The target is FtsK, a DNA translocase from Pseudomonadota; the sequence shown may cover just one domain.

Target sequence: APGESSGEADPMYDQAVAIVLQHRKASISLVQRHLRIGYNRAARLLEQMEKSGLVGALAANEDLSRFIL

The site is largely helical, and the binder is a nanobody of 118 residues.

Starting binder: QVQLVESGGGLVQPGGSLRLSCAASGFTLSKYEVNWYRQVPGQGLEWVTSIIDDSNIYYADSVKGRFTVSRDNPKSTVSLQMNSLKPEDTGVYYCMADFSTRFYDLHWGQGTQVTVSS

This is the structural model for those sequences.
């Protein structure tokens, strides 16, 4: 697209995923305090995880091995 | 219905103290993480502190040693004791309960204004 897409990869995404998996908790404040990032950035990282199916898989207590990088 | 109501804000001199309260209703306070955030003029929403349970309490670096969060589960309140206040602490303080089944199941209070000024 000619404009910047909101889907551009955030370099902290993998770290945020690791935090969520380690604590088994998809929480904005958890991600914020571990990565020392702003609220909106943490929210966008968690939205990306929801779109990937991670948040749903956590809520369903599924095998999470497909999300380990 | 889930409700959070902040109180205790006001005008205070630098170096002074305030105690904020967050009254919770419609849910069991002890089951959920409660956070304090502040909206500082000219800046975005800033995380201040989290209380997950009595042994898991976290503070932003800018407030460590000056602020203390506590929870009184029988009274369904969370309190924020703010000491040694500075002008940069000025802002609207919100409590937020994170129901964390999904990351956007968040419940916010209406906020209470804290102004630190000579």
């Amino acid at each position: 697209a000619p404009g910047e897409s909101s889907g551009e990869a955030d370099p902290m995404y993998d770290q945020a995923v690791a935090i969520v998996l380690q604590h088994r908790k998809a929480s904005i404040s958890l991600v914020q305090r571990h990565l020392r990032i702003g609220y909106n950035r943490a929210a966008r990282l968690l939205e990306q995880m929801e779109k990937s199916g991670l948040v749903g898989a956590l809520a369903a207590n599924e095998d999470l091995s497909r999300f380990i990088l | 219905q889930v409700q959070l109501v902040e109180s205790g804000g006001g005008l205070v001199q630098p170096g002074g103290s305030l105690r904020l309260s967050c009254a919770a209703s419609g849910f069991t306070l002890s089951k959920y993480e409660v956070n304090w955030y502040r909206q500082v003029p000219g800046q975005g929403l800033e995380w201040v502190t989290s209380i997950i349970d009595d042994s898991n309490i976290y503070y932003a670096d800018s407030v460590k040693g000056r602020f203390t969060v506590s929870r009184d589960n029988p009274k369904s309140t969370v309190s924020l004791q703010m000491n040694s206040l500075k002008p940069e602490d000025t802002g609207v303080y919100y409590c937020m309960a994170d129901f964390s089944t999904r990351f956007y199941d968040l419940h916010w209070g209406q906020g209470t204004q804290v102004t630190v000024s000579s």

Numbering runs sequentially along each chain, with no antibody scheme. On the target, a loop containing K25, A26 and S27 leads into helical residues I28, S29, Q32 and R33. The site also includes target Y39, nonpolar L46 and V55, and acidic E47 and E50. All structures and binding effects here are computed, not measured. Each mutant is made from the best design so far, called the template.

## Mutant 1

N35Q+T101W+R102Y enlarges or reshapes three binder residues with faint contacts: N35 with target S29, T101 with target A59, and R102 with target A26 and V55. Built from the starting template, this mutant is the weaker predicted binder. It has no reliable pose to explain why.

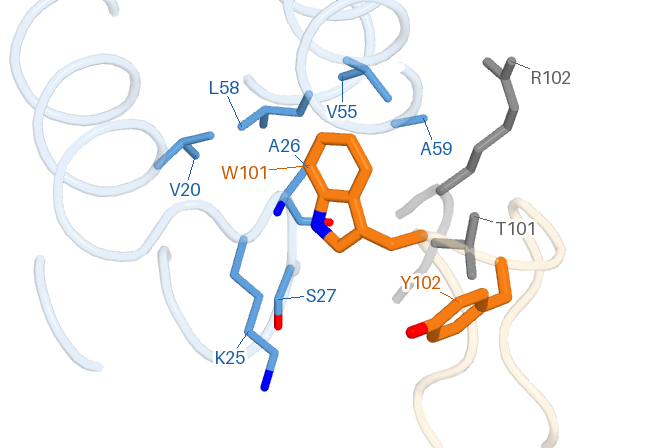
T101W and R102Y overlaid on the template's pose near target A26, V55 and A59, with old side chains gray, new ones orange and target residues blue. Each close-up shows one of several predicted models, with close polar atoms joined by dashes; the description keeps to bonds found in a majority of the models.

## Mutant 2

In Y58Q+D98Y, the binder exchanges a CDR2 tyrosine resting against target R33 and a CDR3 aspartate hydrogen-bonded to target S27. The pair is predicted to weaken the interaction. The mutant's placement is uncertain, though tyrosine may be too bulky for the aspartate's space.

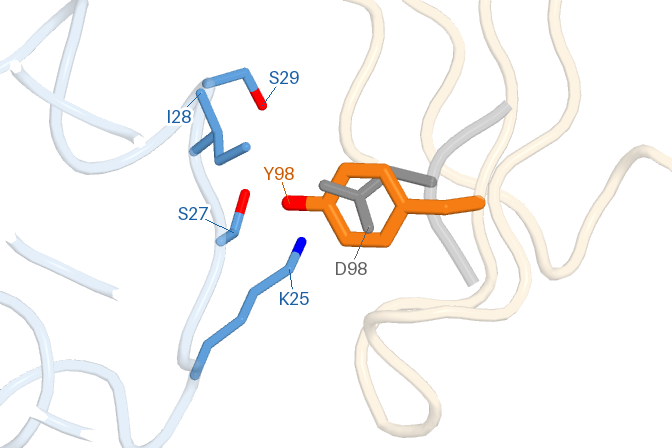
D98Y overlaid on the template's pose beside target S27, I28 and S29.

## Mutant 3

E33Q+T101W changes E33 in CDR1, which forms salt bridges with target K25 and R33 and hydrogen-bonds to S29, and T101, which grazes target A59. Predicted binding is reduced. No dependable pose emerges, but neutral glutamine cannot form salt bridges, a plausible cost.

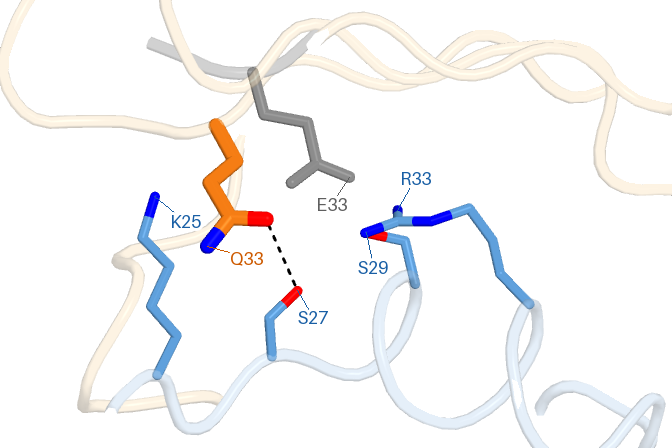
E33Q with target K25, S29 and R33.

## Mutant 4

N35K+R102Y+Y104R replaces the binder's lightly engaged N35 and R102, along with Y104, which lies against target E50. Together these mutations disfavor modelled binding. Without a trustworthy pose, the cause remains open.

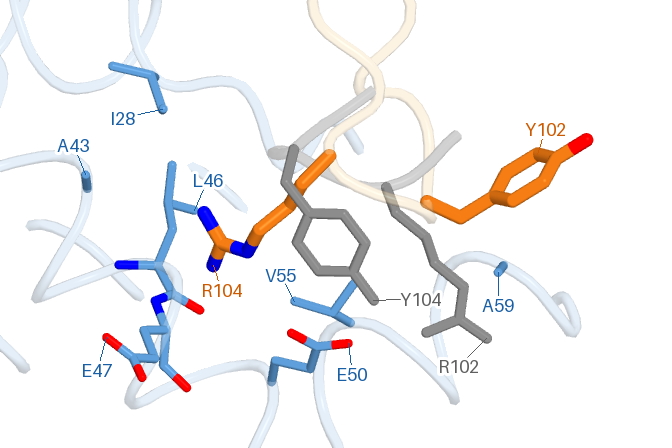
R102Y and Y104R overlaid on the template's pose near target E47, E50 and V55.

## Mutant 5

D98E+L106W lengthens the aspartate bonded to target S27 and enlarges a CDR3 leucine that brushes target I28 and Y39. The pair raises predicted affinity and enters the template.

E98 hydrogen-bonds to target S27 and S29 and to the backbone of I28 and S29. W106 packs against target I28, which binder F103 releases. Longer reach probably lets the carboxylate find more donors while the indole covers nonpolar surface, but their contributions cannot be separated.

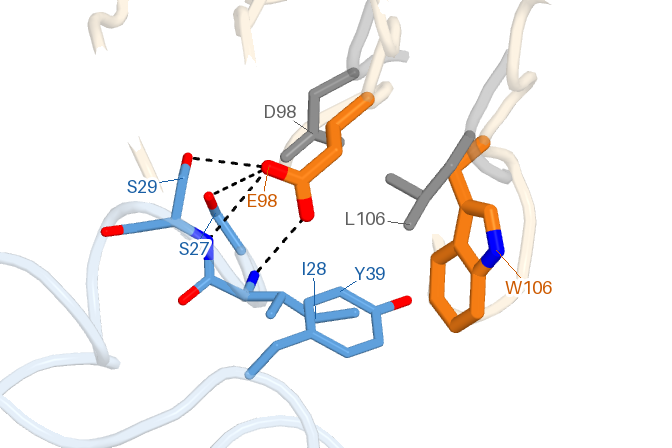
D98E and L106W with target S27, I28, S29 and Y39.

## Mutant 6

Y58S+E98R+S100T alters the tyrosine on target R33, the new glutamate, and S100, which contacts target K25 and shares a backbone hydrogen bond with A26. The mutant is a far weaker predicted binder than the template. Its pose is unresolved, but arginine would likely be ill suited to the hydrogen-bond donors that E98 engages.

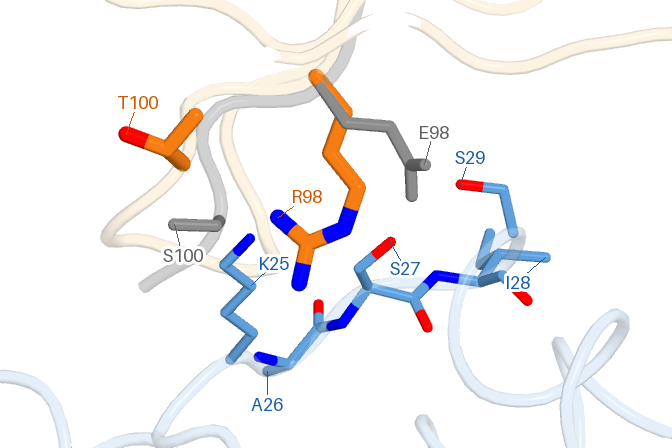
E98R and S100T overlaid on the template's pose along target K25 through S29.

## Mutant 7

I52S+S100T+Y104K changes I52, just within reach of target K25 and R33, S100 on the target loop, and Y104 against target E50. The combination strengthens the computed interaction and becomes the template.

K104 forms salt bridges with target E47 and E50. T100 keeps the backbone bond and adds packing against target S27, binder F103 regains target I28, and S52 remains peripheral. Complementary charge and threonine's extra methyl group may both help.

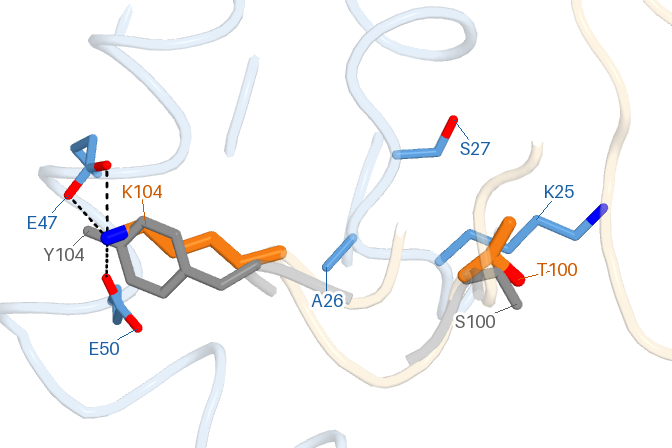
S100T and Y104K with target K25, S27, E47 and E50.

## Mutant 8

S55G+N56T+T101I changes two CDR2 residues without lasting contacts, plus T101, which skims target R24, L58 and A59. Predicted binding is about unchanged, and the template stays. All three remain marginal to the interface, which probably explains the tolerance, although binder E98 loses its bond to the target S29 backbone.

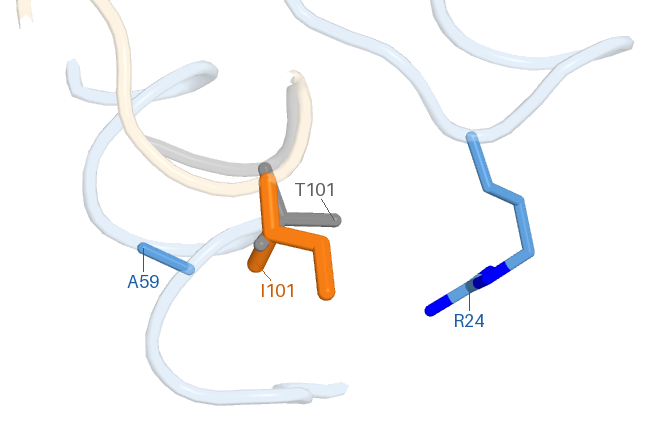
T101I with target R24 and A59.

## Mutant 9

E33Q+Y58K+F103Y alters two partners of target R33 and the CDR3 phenylalanine nestled among target I28, L46, E47, E50 and V55. These mutations strongly disfavor predicted binding, and no convincing pose results. Removing an acid and adding a lysine beside target R33 may turn attraction into repulsion.

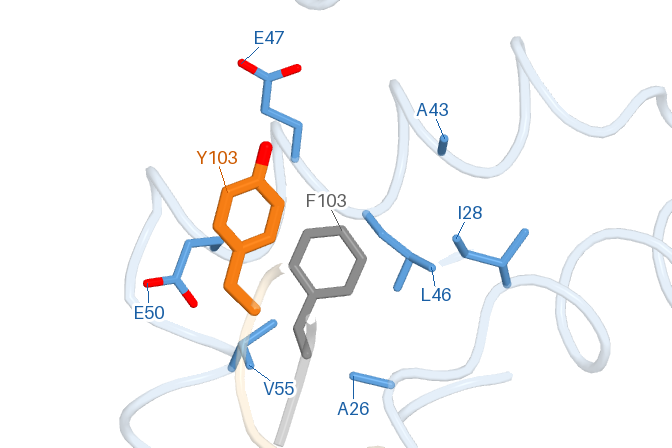
F103Y with target I28, L46, E47, E50 and V55.

## Mutant 10

S50P+K104L replaces binder S50, in slight contact with target S29 and R33, and the lysine paired with target E47 and E50. It lowers predicted affinity sharply.

L104 lies against target L46, E47 and E50 without salt bridges, and binder F103 loses its packing against target I28, E47 and E50. These losses likely matter, though proline, with contacts much like serine's, could also strain the binder's strand.

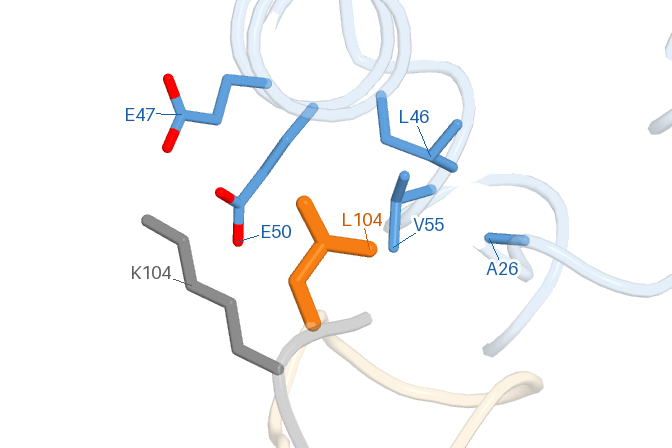
K104L with target L46, E47 and E50.

## Mutant 11

Y58Q+E98D+F103L changes the tyrosine on target R33, the glutamate bonded along target S27 to S29, and the phenylalanine beside target L46. The result is a much weaker predicted binder.

Q58 still meets target R33, but D98 loses the hydrogen bonds, L103 no longer packs against target I28 or V55, and binder K104 loses its bridge to target E50. The shorter side chains apparently lack the necessary reach.

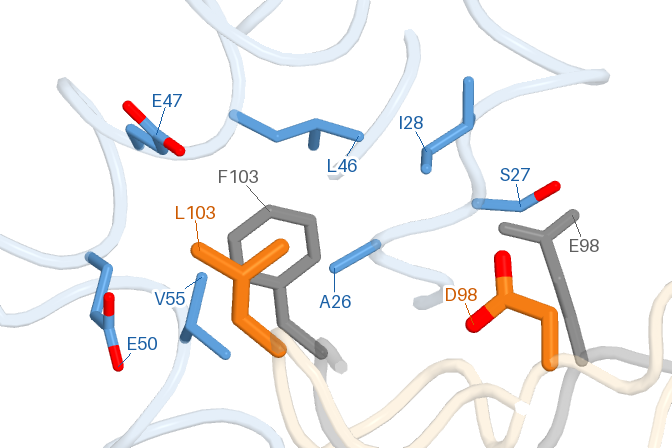
F103L and E98D with target S27, I28, L46 and V55.

## Mutant 12

F99R+F103Y replaces two binder phenylalanines: F99, with no persistent contact, and F103, seated among target I28, L46 and V55. The pair weakens the modelled interaction.

R99 finds no steady partner. Y103 hydrogen-bonds to target E47 but leaves I28, and binder E98 loses its bond to the target S29 backbone. The hydroxyl may unseat the ring, though an indirect effect of R99 is possible.

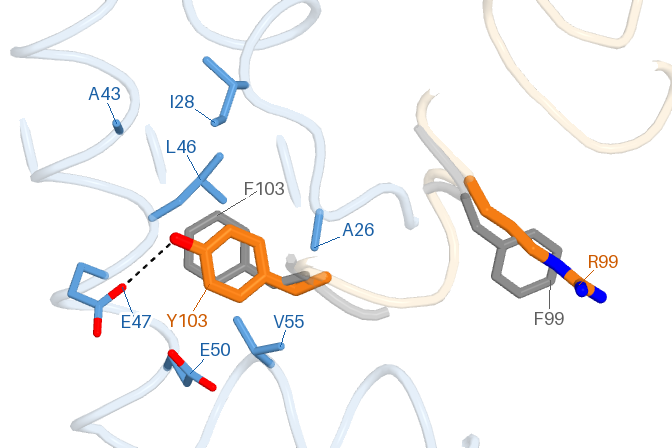
F103Y and F99R with target I28, L46, E47 and V55.

## Mutant 13

R102E+K104Y+W106I changes the now unengaged R102, the lysine bridging target E47 and E50, and the tryptophan on target I28. Computed binding is reduced.

All three new residues make only glancing contacts. Binder D53 gains a salt bridge to target K25, but binder T100 loses its hold on target K25 and A26. The new bridge probably cannot repay the lost charge pairing and packing.

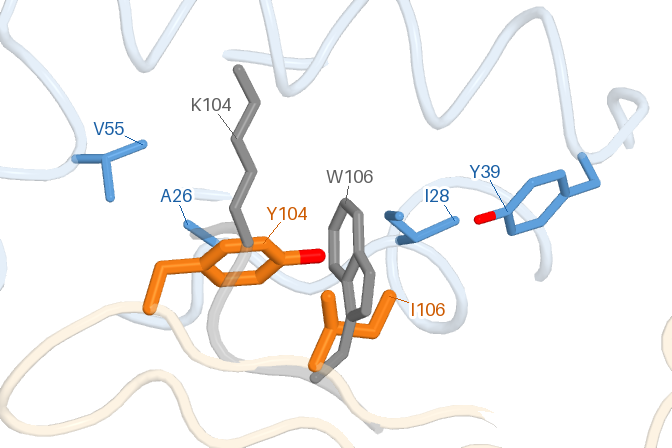
K104Y and W106I near target A26, I28, Y39 and V55, with the template overlaid on the mutant's pose.

## Mutant 14

F99N+T101I+R102S changes three CDR3 residues, of which only T101 brushes the target, at R24, L58 and A59. The set favors predicted binding and becomes the template.

The contacts do not explain the gain. N99 and I101 only graze the target, and S102 has no steady partner. Binder E98 even loses its bond to the target S29 backbone, and binder K104 its bridge to target E47.

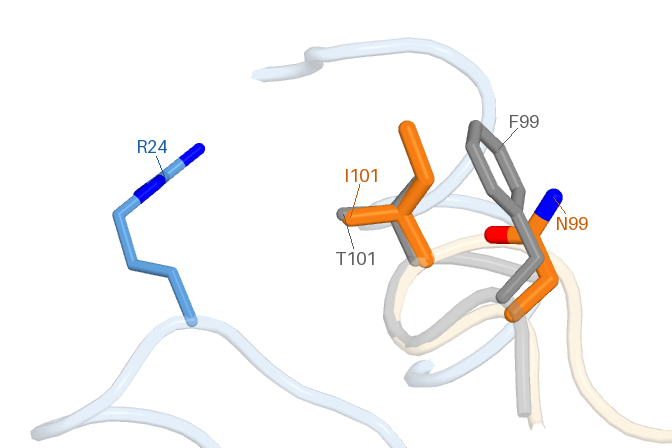
T101I and F99N with target R24.

## Mutant 15

N99G+T100S+W106I trims N99 near target A26, T100 on target K25 to S27, and W106 on target I28. It lowers predicted affinity.

G99 has no lasting contact, and S100 and I106 retain only faint ones. Lost packing likely outweighs the contacts gained by binder Y37 with target Q32 and by the binder F103 backbone with target A26.

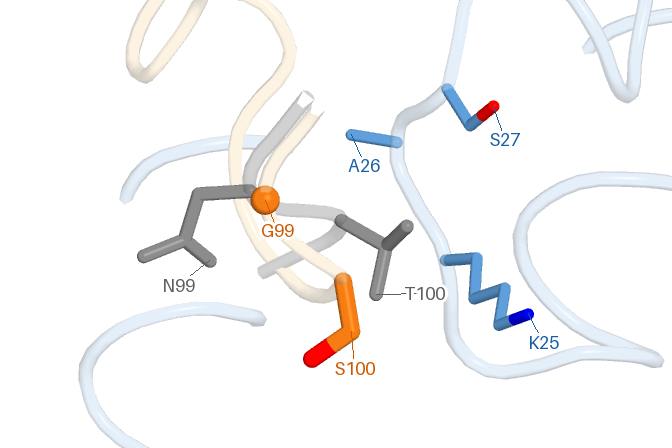
T100S and N99G with target K25, A26 and S27.

## Mutant 16

Y58V+T100S+F103H replaces the tyrosine on target R33, the threonine on the target loop and the phenylalanine beside target L46. The mutant is predicted to bind far more weakly than the template.

V58 keeps contact with target R33, but S100 stops packing against target S27, and H103 against target I28, E47 and V55. Despite extra hydrogen bonds elsewhere, the smaller, more polar side chains probably cover this surface poorly.

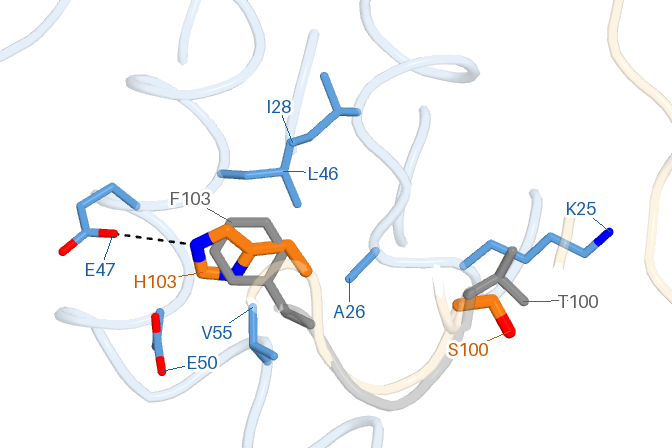
F103H and T100S with target K25, I28, L46, E50 and V55.

## The resulting design

The best design is mutant 14, which carries I52S+D98E+F99N+S100T+T101I+R102S+Y104K+L106W. It is predicted to bind far better than the starting nanobody, with moderate confidence in its modelled interface.

Final binder: QVQLVESGGGLVQPGGSLRLSCAASGFTLSKYEVNWYRQVPGQGLEWVTSISDDSNIYYADSVKGRFTVSRDNPKSTVSLQMNSLKPEDTGVYYCMAENTISFKDWHWGQGTQVTVSS

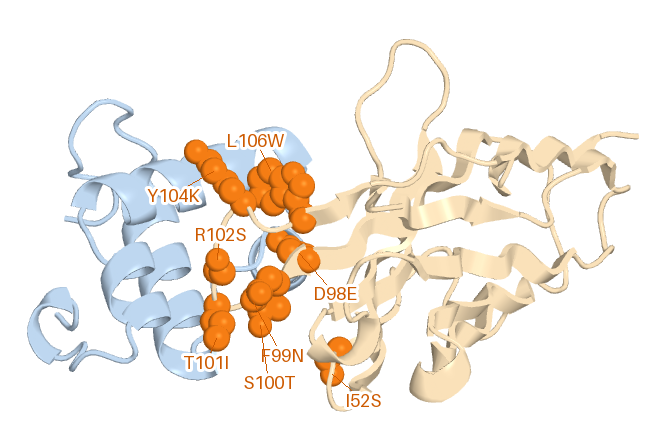
The final complex, with the target pale blue, the binder pale orange and side chains that differ from the start as orange spheres.

## What the target wants

Because every mutant combines mutations, preferences at single positions are inferences. The predictions favor a CDR3 with glutamate at 98 to reach target S27 and the I28 backbone, threonine at 100 against the target loop, phenylalanine at 103 among target I28, L46 and V55, and tryptophan at 106 over target I28. Lysine at 104 complements target E50, although arginine there appears only in a weaker predicted combination.

Outside CDR3, they favor keeping acidic E33 and aromatic W47 and Y58 around target R33, and framework Y37, L45 and W108 against target Y39. Binder positions 55 and 56 appear tolerant. The predictions argue against neutralizing 33 or 104, shortening 98, 100 or 106, placing a bulky or basic residue at 98, and making 103 smaller or more polar.